Engineer: The target is LngR from Escherichia coli: MCQNNANSVSEYVRLNIMVKKGEVLPGTIEGEHFWLLMEILPIHSKKIINAMRDHLVFGISRKEVCEKYSVNNGYLSISIAKLNYTHQIVRNMIHYYKDRQ

The starting design is a 77-residue minibinder: NLSLEELKQEEIEDFEKKMKQFEKDAKQDLDNLEKEGDEEGYEIDKAWIALQKKHDYADHDEIIALLDKLIEEEKNQ

Predicted structure:
Amino acid sequence: MCQNNANSVSEYVRLNIMVKKGEVLPGTIEGEHFWLLMEILPIHSKKIINAMRDHLVFGISRKEVCEKYSVNNGYLSISIAKLNYTHQIVRNMIHYYKDRQ
Amino acid sequence: NLSLEELKQEEIEDFEKKMKQFEKDAKQDLDNLEKEGDEEGYEIDKAWIALQKKHDYADHDEIIALLDKLIEEEKNQ
């Protein structure tokens, strides 16, 4: 929803809060990026992995992927939360690698 | 439209909704693992859910503390 507020300080603070949260939006991550994150996660179920990929990489709805792969919605939601946390940690680690360029 | 005080209230409400949904999803996950008899998975996810909840509340407290600091600074100018 578009903001009607012209207050630039409030908008700036809001944007910084959103960046700090670091969520992976559905359909926004490249497949290779997804697989790199999955290498860190101790998730082994092929059904849940495929559901996560279809949702996060290809943007297929949560309802549709749960039906397609016969996975529990709570389990999928928790698995996505684990990926989001891992993604946040990796983003925080970037500073430790920049000096090698 | 949104003052710093309104932004703080929006963040409080958004976090409340997020945590309600998280608890609902966590219950579904644990109920499913119990139904399947996956005792190891149940204990792993129960522990992870508790730690993630603690992390999310800590992140929320930091955001609110930042907003409170900025609100106080704006008031003192």

Where do they meet?

Analyst: None of these binders has been made or tested, so all structures and binding effects are predictions. Two binder helices lie across a mostly helical site. One part offers the target's Val13 and Ile17, bordered by Lys20 and Lys21. The other runs from its polar Asn72 and Asn73 through Ile78, Ala81, Lys82 and Tyr85 to Gln88. Each candidate is compared with the working design, meaning the best so far.

Engineer: True or false: L66W, in the binder's second helix, changes binding very little.

Analyst: False; predicted binding improves. Leu66 has no steady contact, whereas tryptophan rests against the target's Tyr12, Val13 and Asn16, probably because its large ring spans a gap that leucine cannot. The binder's Leu67 and Leu70 lose some packing, while its Asp59 gains a hydrogen bond to target Gln88. This becomes the working design.

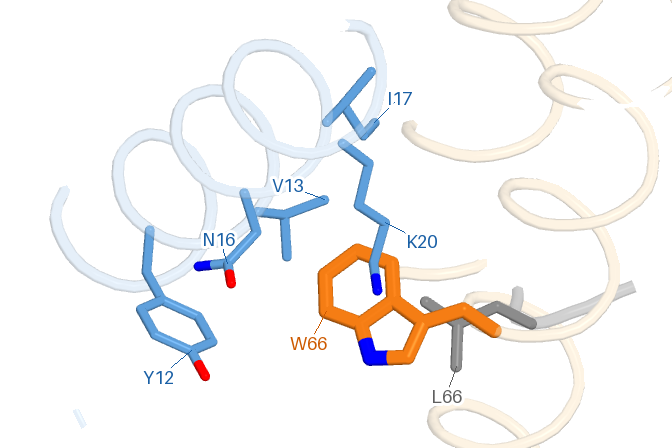
L66W, with the old side chain gray, the new one orange, and target residues including Tyr12, Val13 and Asn16 blue. Here and below, any dashes link polar atoms that lie close in one sampled model; some don't hold up in repeat predictions, and the text doesn't count them.

Engineer: Does Q77Y, at the binder's C-terminus, make it a weaker binder?

Analyst: Yes, far weaker by prediction. Gln77 has no lasting contact with the target, and the tyrosine candidate cannot be placed with confidence, so the contacts don't explain the drop.

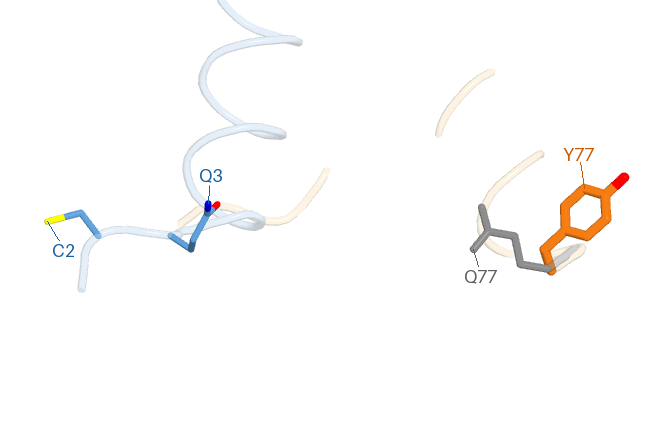
Q77Y, shown with the target's Cys2 and Gln3.

Engineer: Does the Q77F candidate bind more tightly than the working design?

Analyst: No; modelled binding is much weaker, again without a reliable pose. Both aromatic replacements for this polar, largely unengaged residue fare badly, for reasons that remain unclear. Gln77 stays.

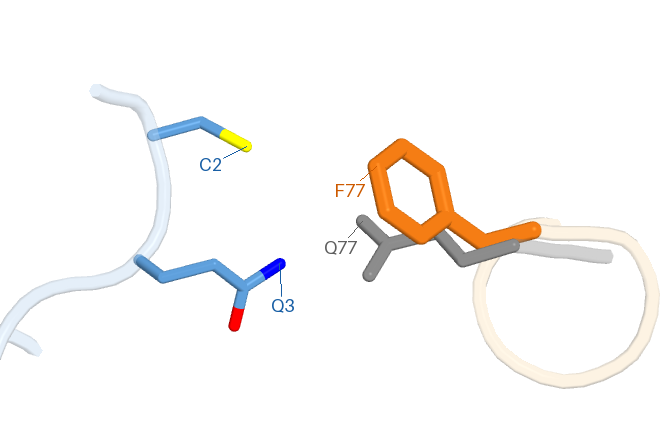
Q77F laid onto the working design's pose, with target Cys2 and Gln3.

Engineer: True or false: W66Q makes little difference.

Analyst: False; predicted binding deteriorates sharply. The glutamine candidate has no dependable pose to inspect, but a flexible, polar amide is presumably a poor substitute for the broad ring lying on the target's Tyr12, Val13 and Asn16.

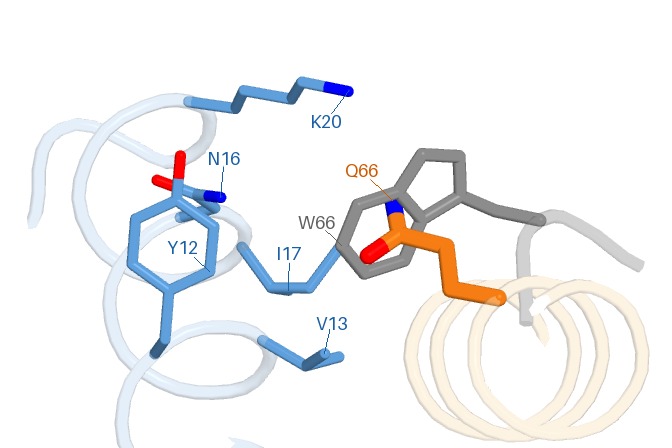
W66Q beside the target's Tyr12, Val13 and Asn16.

Engineer: Does W66F weaken the binder?

Analyst: Yes, it is computed to be weaker. Phenylalanine reaches the same target residues as tryptophan, and binder Leu67 regains its contact with target Ile17. The smaller ring may cover the patch less fully, which would also fit the poorer showing of leucine and glutamine. Trp66 is kept.

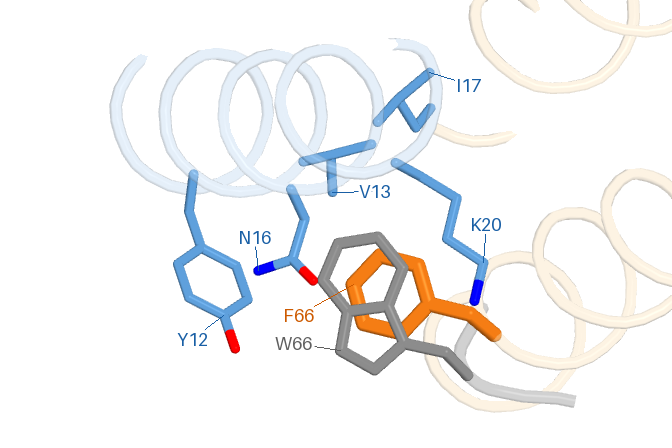
W66F with target Tyr12, Val13, Asn16 and Ile17.

Engineer: Does L70D, a turn further along that helix, give tighter binding?

Analyst: No; predicted binding is weaker. Leu70 only grazes the target's Val13, and aspartate holds no steady contact. A charge may be unwelcome beside this nonpolar patch. Distant contacts also go, including the salt bridge from binder Asp25 to target Arg62, so the cause need not be local.

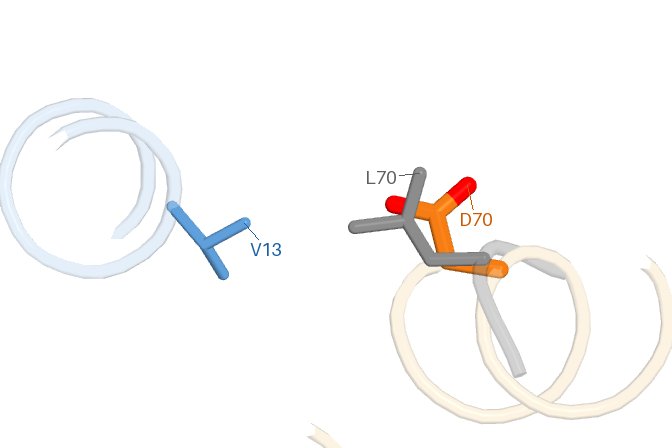
L70D and the target's Val13.

Engineer: True or false: N1H, at the binder's N-terminus, leaves binding much as it is.

Analyst: True, as predicted. Asn1 brushes the target's Ala6 and Asn7, and histidine brushes only Ala6. There seems to be little at stake in such light contact, and the mutation is not adopted.

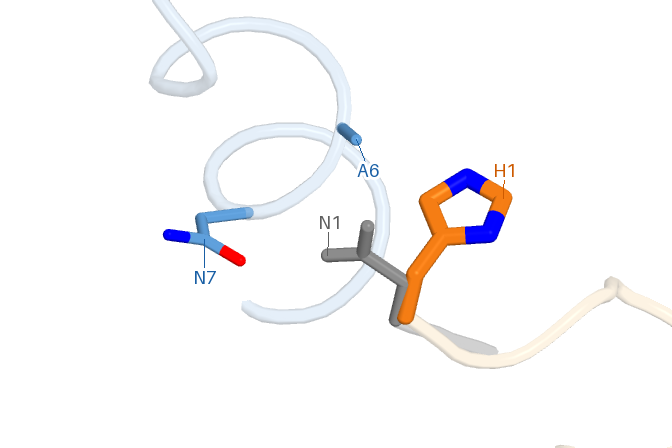
N1H near target Ala6 and Asn7.

Engineer: Does N1T make the binder weaker?

Analyst: No, computed binding is about the same. Threonine turns a glancing contact into a hydrogen bond with the target's Asn7, but at a loose chain end such a bond may merely replace one with water. The binder keeps Asn1.

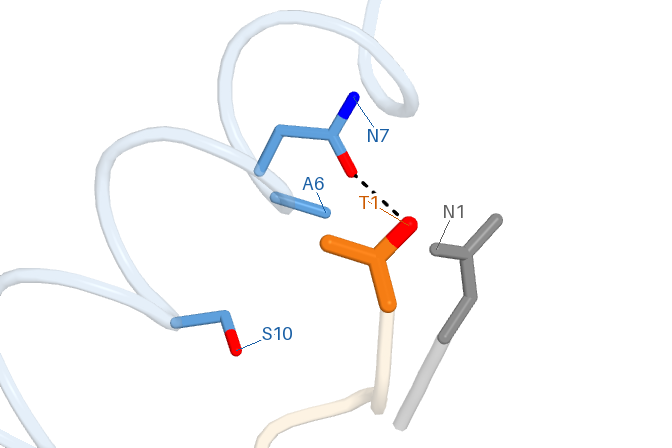
N1T with the target's Ala6, Asn7 and Ser10.

Engineer: Does D29T, in the first helix, bind more tightly than the working design?

Analyst: No; it is expected to bind more weakly. Asp29 sits against the target's Gly74, Tyr75 and Ile78. Threonine still touches Tyr75 and hydrogen-bonds to the backbone of Gly74 and Tyr75, but its neighbours rearrange. Binder Asp25 loses its salt bridge to target Arg62, and both Asp25 and binder Gln28 lose hydrogen bonds to target Asn73. Those losses may outweigh the new contacts.

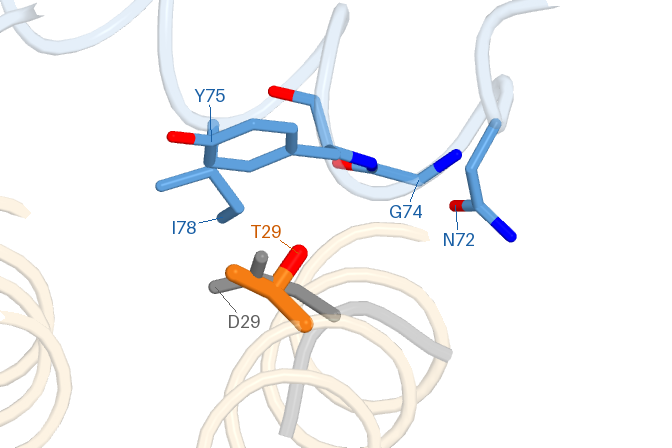
D29T beside target Gly74, Tyr75 and Ile78.

Engineer: True or false: L2S, in the binder's opening loop, has little effect.

Analyst: True; predicted binding hardly moves. Leu2 skims the target's Ser10 and Arg14, while serine has no steady partner. Elsewhere, binder Asp59 gains a salt bridge to target Lys20, with no evident net benefit. Leu2 stays.

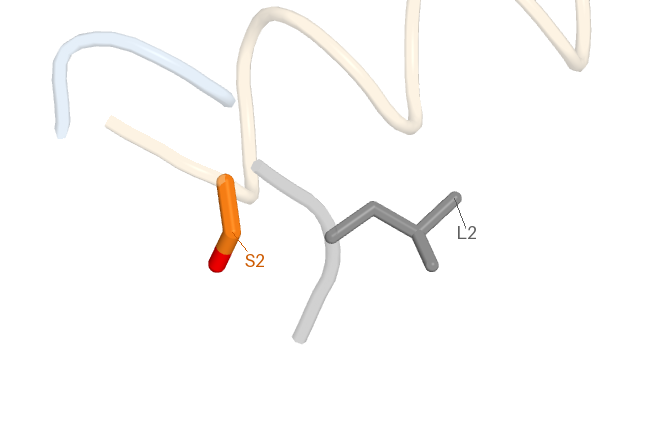
L2S, with the earlier binder laid onto the new pose and no target residue close enough to draw.

Engineer: Does I49W, in the second helix, weaken binding?

Analyst: Yes, greatly, in the prediction. Ile49 meets the target's Ile78 in a nonpolar contact, and with tryptophan no trustworthy pose emerges. The likely trouble is that a space suited to isoleucine cannot hold so large a ring.

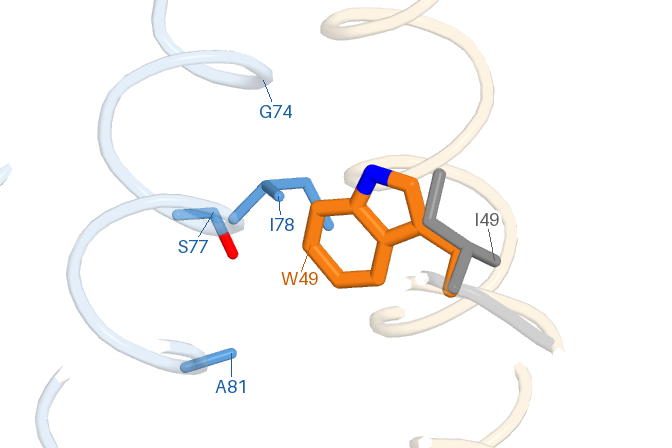
I49W laid onto the working design's pose, with target Ser77, Ile78 and Ala81.

Engineer: Is D45W, a turn earlier, a tighter binder?

Analyst: No; modelled binding is far weaker. Asp45 forms a salt bridge with the target's Lys82, which neutral tryptophan cannot do. The candidate's placement is uncertain, so lost charge, added bulk or both could be responsible.

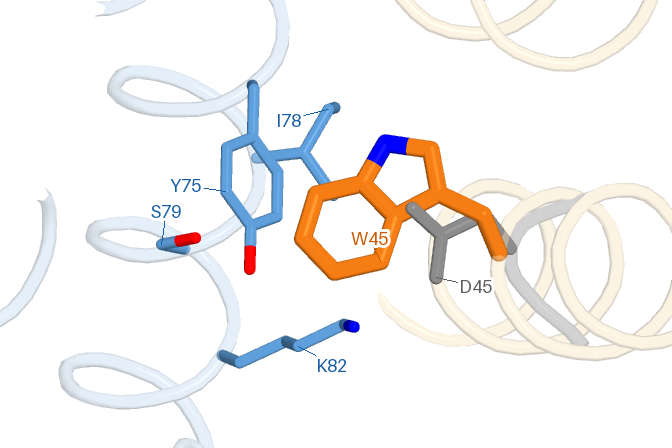
D45W overlaid on the working design's pose, with target Tyr75, Ile78 and Lys82.

Engineer: True or false: D25P, in the first helix, changes binding very little.

Analyst: False; predicted binding deteriorates. Asp25 pairs with the target's Arg62 and hydrogen-bonds to its Asn73 and Ser77. Proline just leans on target Gly74, and binder Gln28 loses its hydrogen bonds too. Removing the carboxylate probably undoes this polar network, and proline, lacking a backbone NH, may also distort the helix.

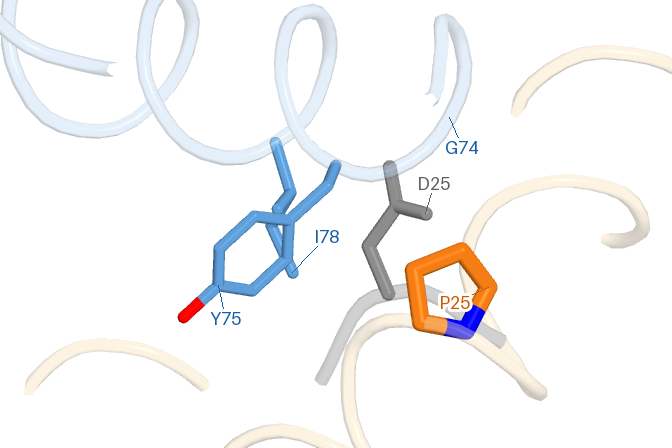
D25P, with the earlier binder laid onto the new pose, beside target Gly74, Tyr75 and Ile78.

Engineer: Does D59Q, in the second helix, make a weaker binder?

Analyst: No, a stronger one by prediction. Asp59 hydrogen-bonds to the target's Gln88. Glutamine bonds to the backbone of target Lys20 and Lys21 and lies against Lys21. It is longer than aspartate and can donate hydrogen bonds to backbone carbonyls, which plausibly suits the end of this target helix. Binder Gln52 also gains contact with target Ala81. The working design is now L66W/D59Q.

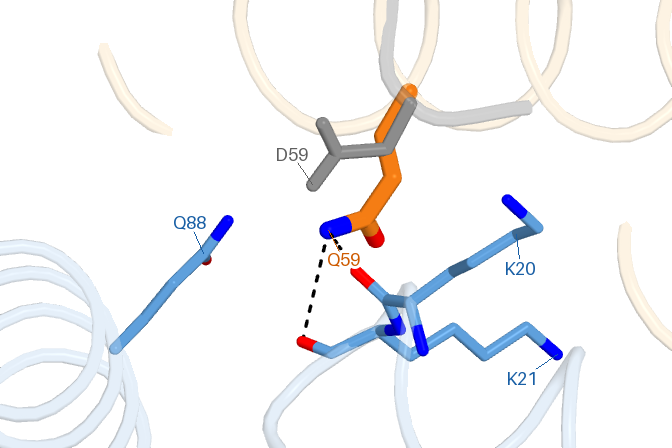
D59Q with the target's Lys20, Lys21 and Gln88.

Engineer: Does Q52L, in the same helix, bind more tightly than that?

Analyst: Yes, it is predicted to bind far more tightly. Gln52 touches only the target's Ala81, whereas leucine nestles against Ala81, Lys82 and Tyr85. Their methyl group, aliphatic stem and aromatic ring offer a nonpolar surface that likely suits leucine better than an amide. Binder Leu51 also settles against target Tyr85. The working design becomes L66W/D59Q/Q52L.

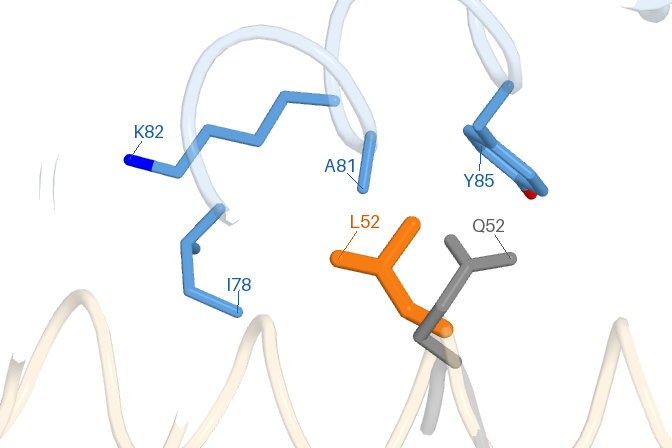
Q52L among target Ile78, Ala81, Lys82 and Tyr85.

Engineer: True or false: D29P, back in the first helix, matters little.

Analyst: False; computed binding worsens. Proline retains aspartate's contacts with the target's Tyr75 and Ile78, but not Gly74. As with threonine, the binder loses its bonds to target Arg62 and Asn73. That shared loss suggests Asp29 helps position its neighbours, although proline could also strain the helix. Asp29 stays.

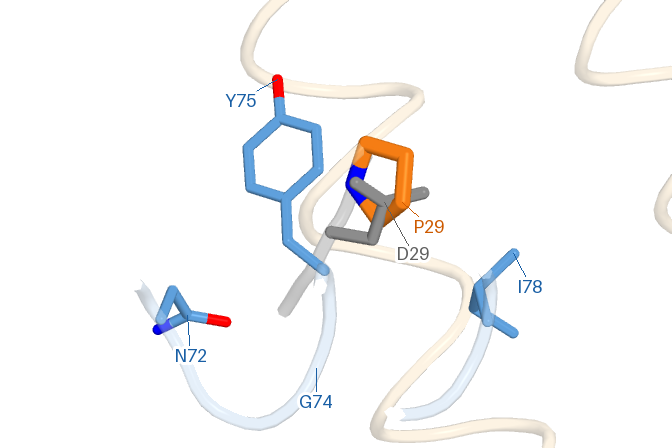
D29P beside the target's Asn72, Gly74, Tyr75 and Ile78.

Engineer: Does L4F, near the start of the first helix, weaken the binder?

Analyst: No, predicted binding is essentially unchanged. Leu4 just reaches the target's Val13, while phenylalanine lies against both Val9 and Val13. The extra contact may be too peripheral to matter, and the mutation is not carried forward.

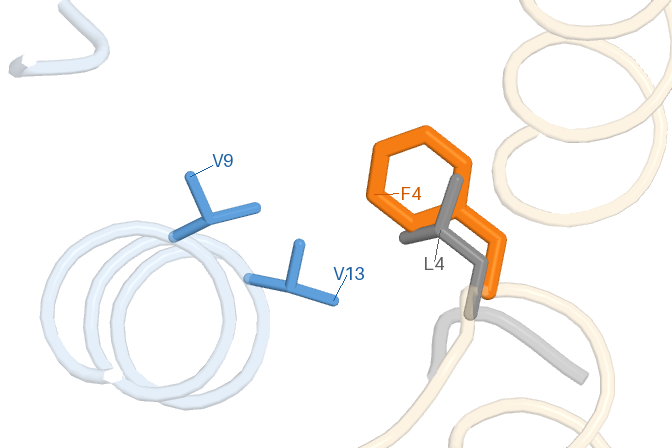
L4F with target Val9 and Val13.

Engineer: Which candidate ranks highest overall?

Analyst: L66W/D59Q/Q52L, which is predicted to bind far better than the start: NLSLEELKQEEIEDFEKKMKQFEKDAKQDLDNLEKEGDEEGYEIDKAWIALLKKHDYAQHDEIIAWLDKLIEEEKNQ

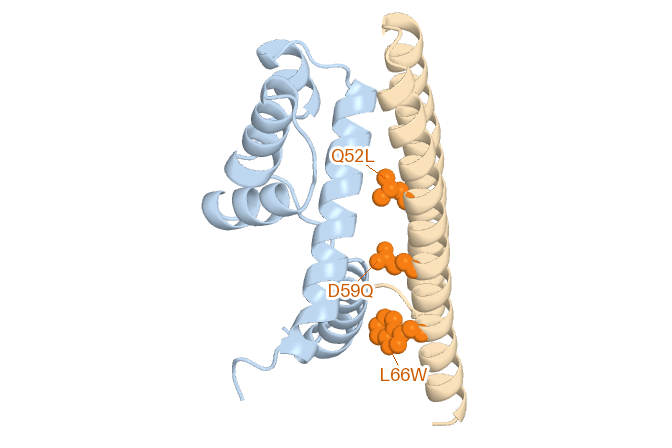
The whole final complex, with the target pale blue, the binder pale orange, and side chains that differ from the start as orange spheres.

Engineer: What does this target want from a binder?

Analyst: Along the binder's second helix, the predictions favor nonpolar leucine at 52 against target Ala81, Lys82 and Tyr85, and a long hydrogen-bond donor, glutamine, at 59 for the backbone of target Lys20 and Lys21. At 66 they favor tryptophan's broad ring, which in the final complex covers target Val13, Asn16 and Lys20. They also favor keeping binder Ile49 against target Ile78, binder Asp45 paired with target Lys82, and the first helix's Asp25 and Asp29, which appear to sustain the polar network around target Arg62 and Asn73.

They argue against tryptophan at binder positions 45 and 49, proline at 25 or 29, threonine at 29, smaller side chains at 66, aspartate at 70, and tyrosine or phenylalanine at 77. The mutations near the N-terminus make little predicted difference, even when they add a contact. New contacts seem to pay off where the side chain suits the local surface and leaves the polar network intact.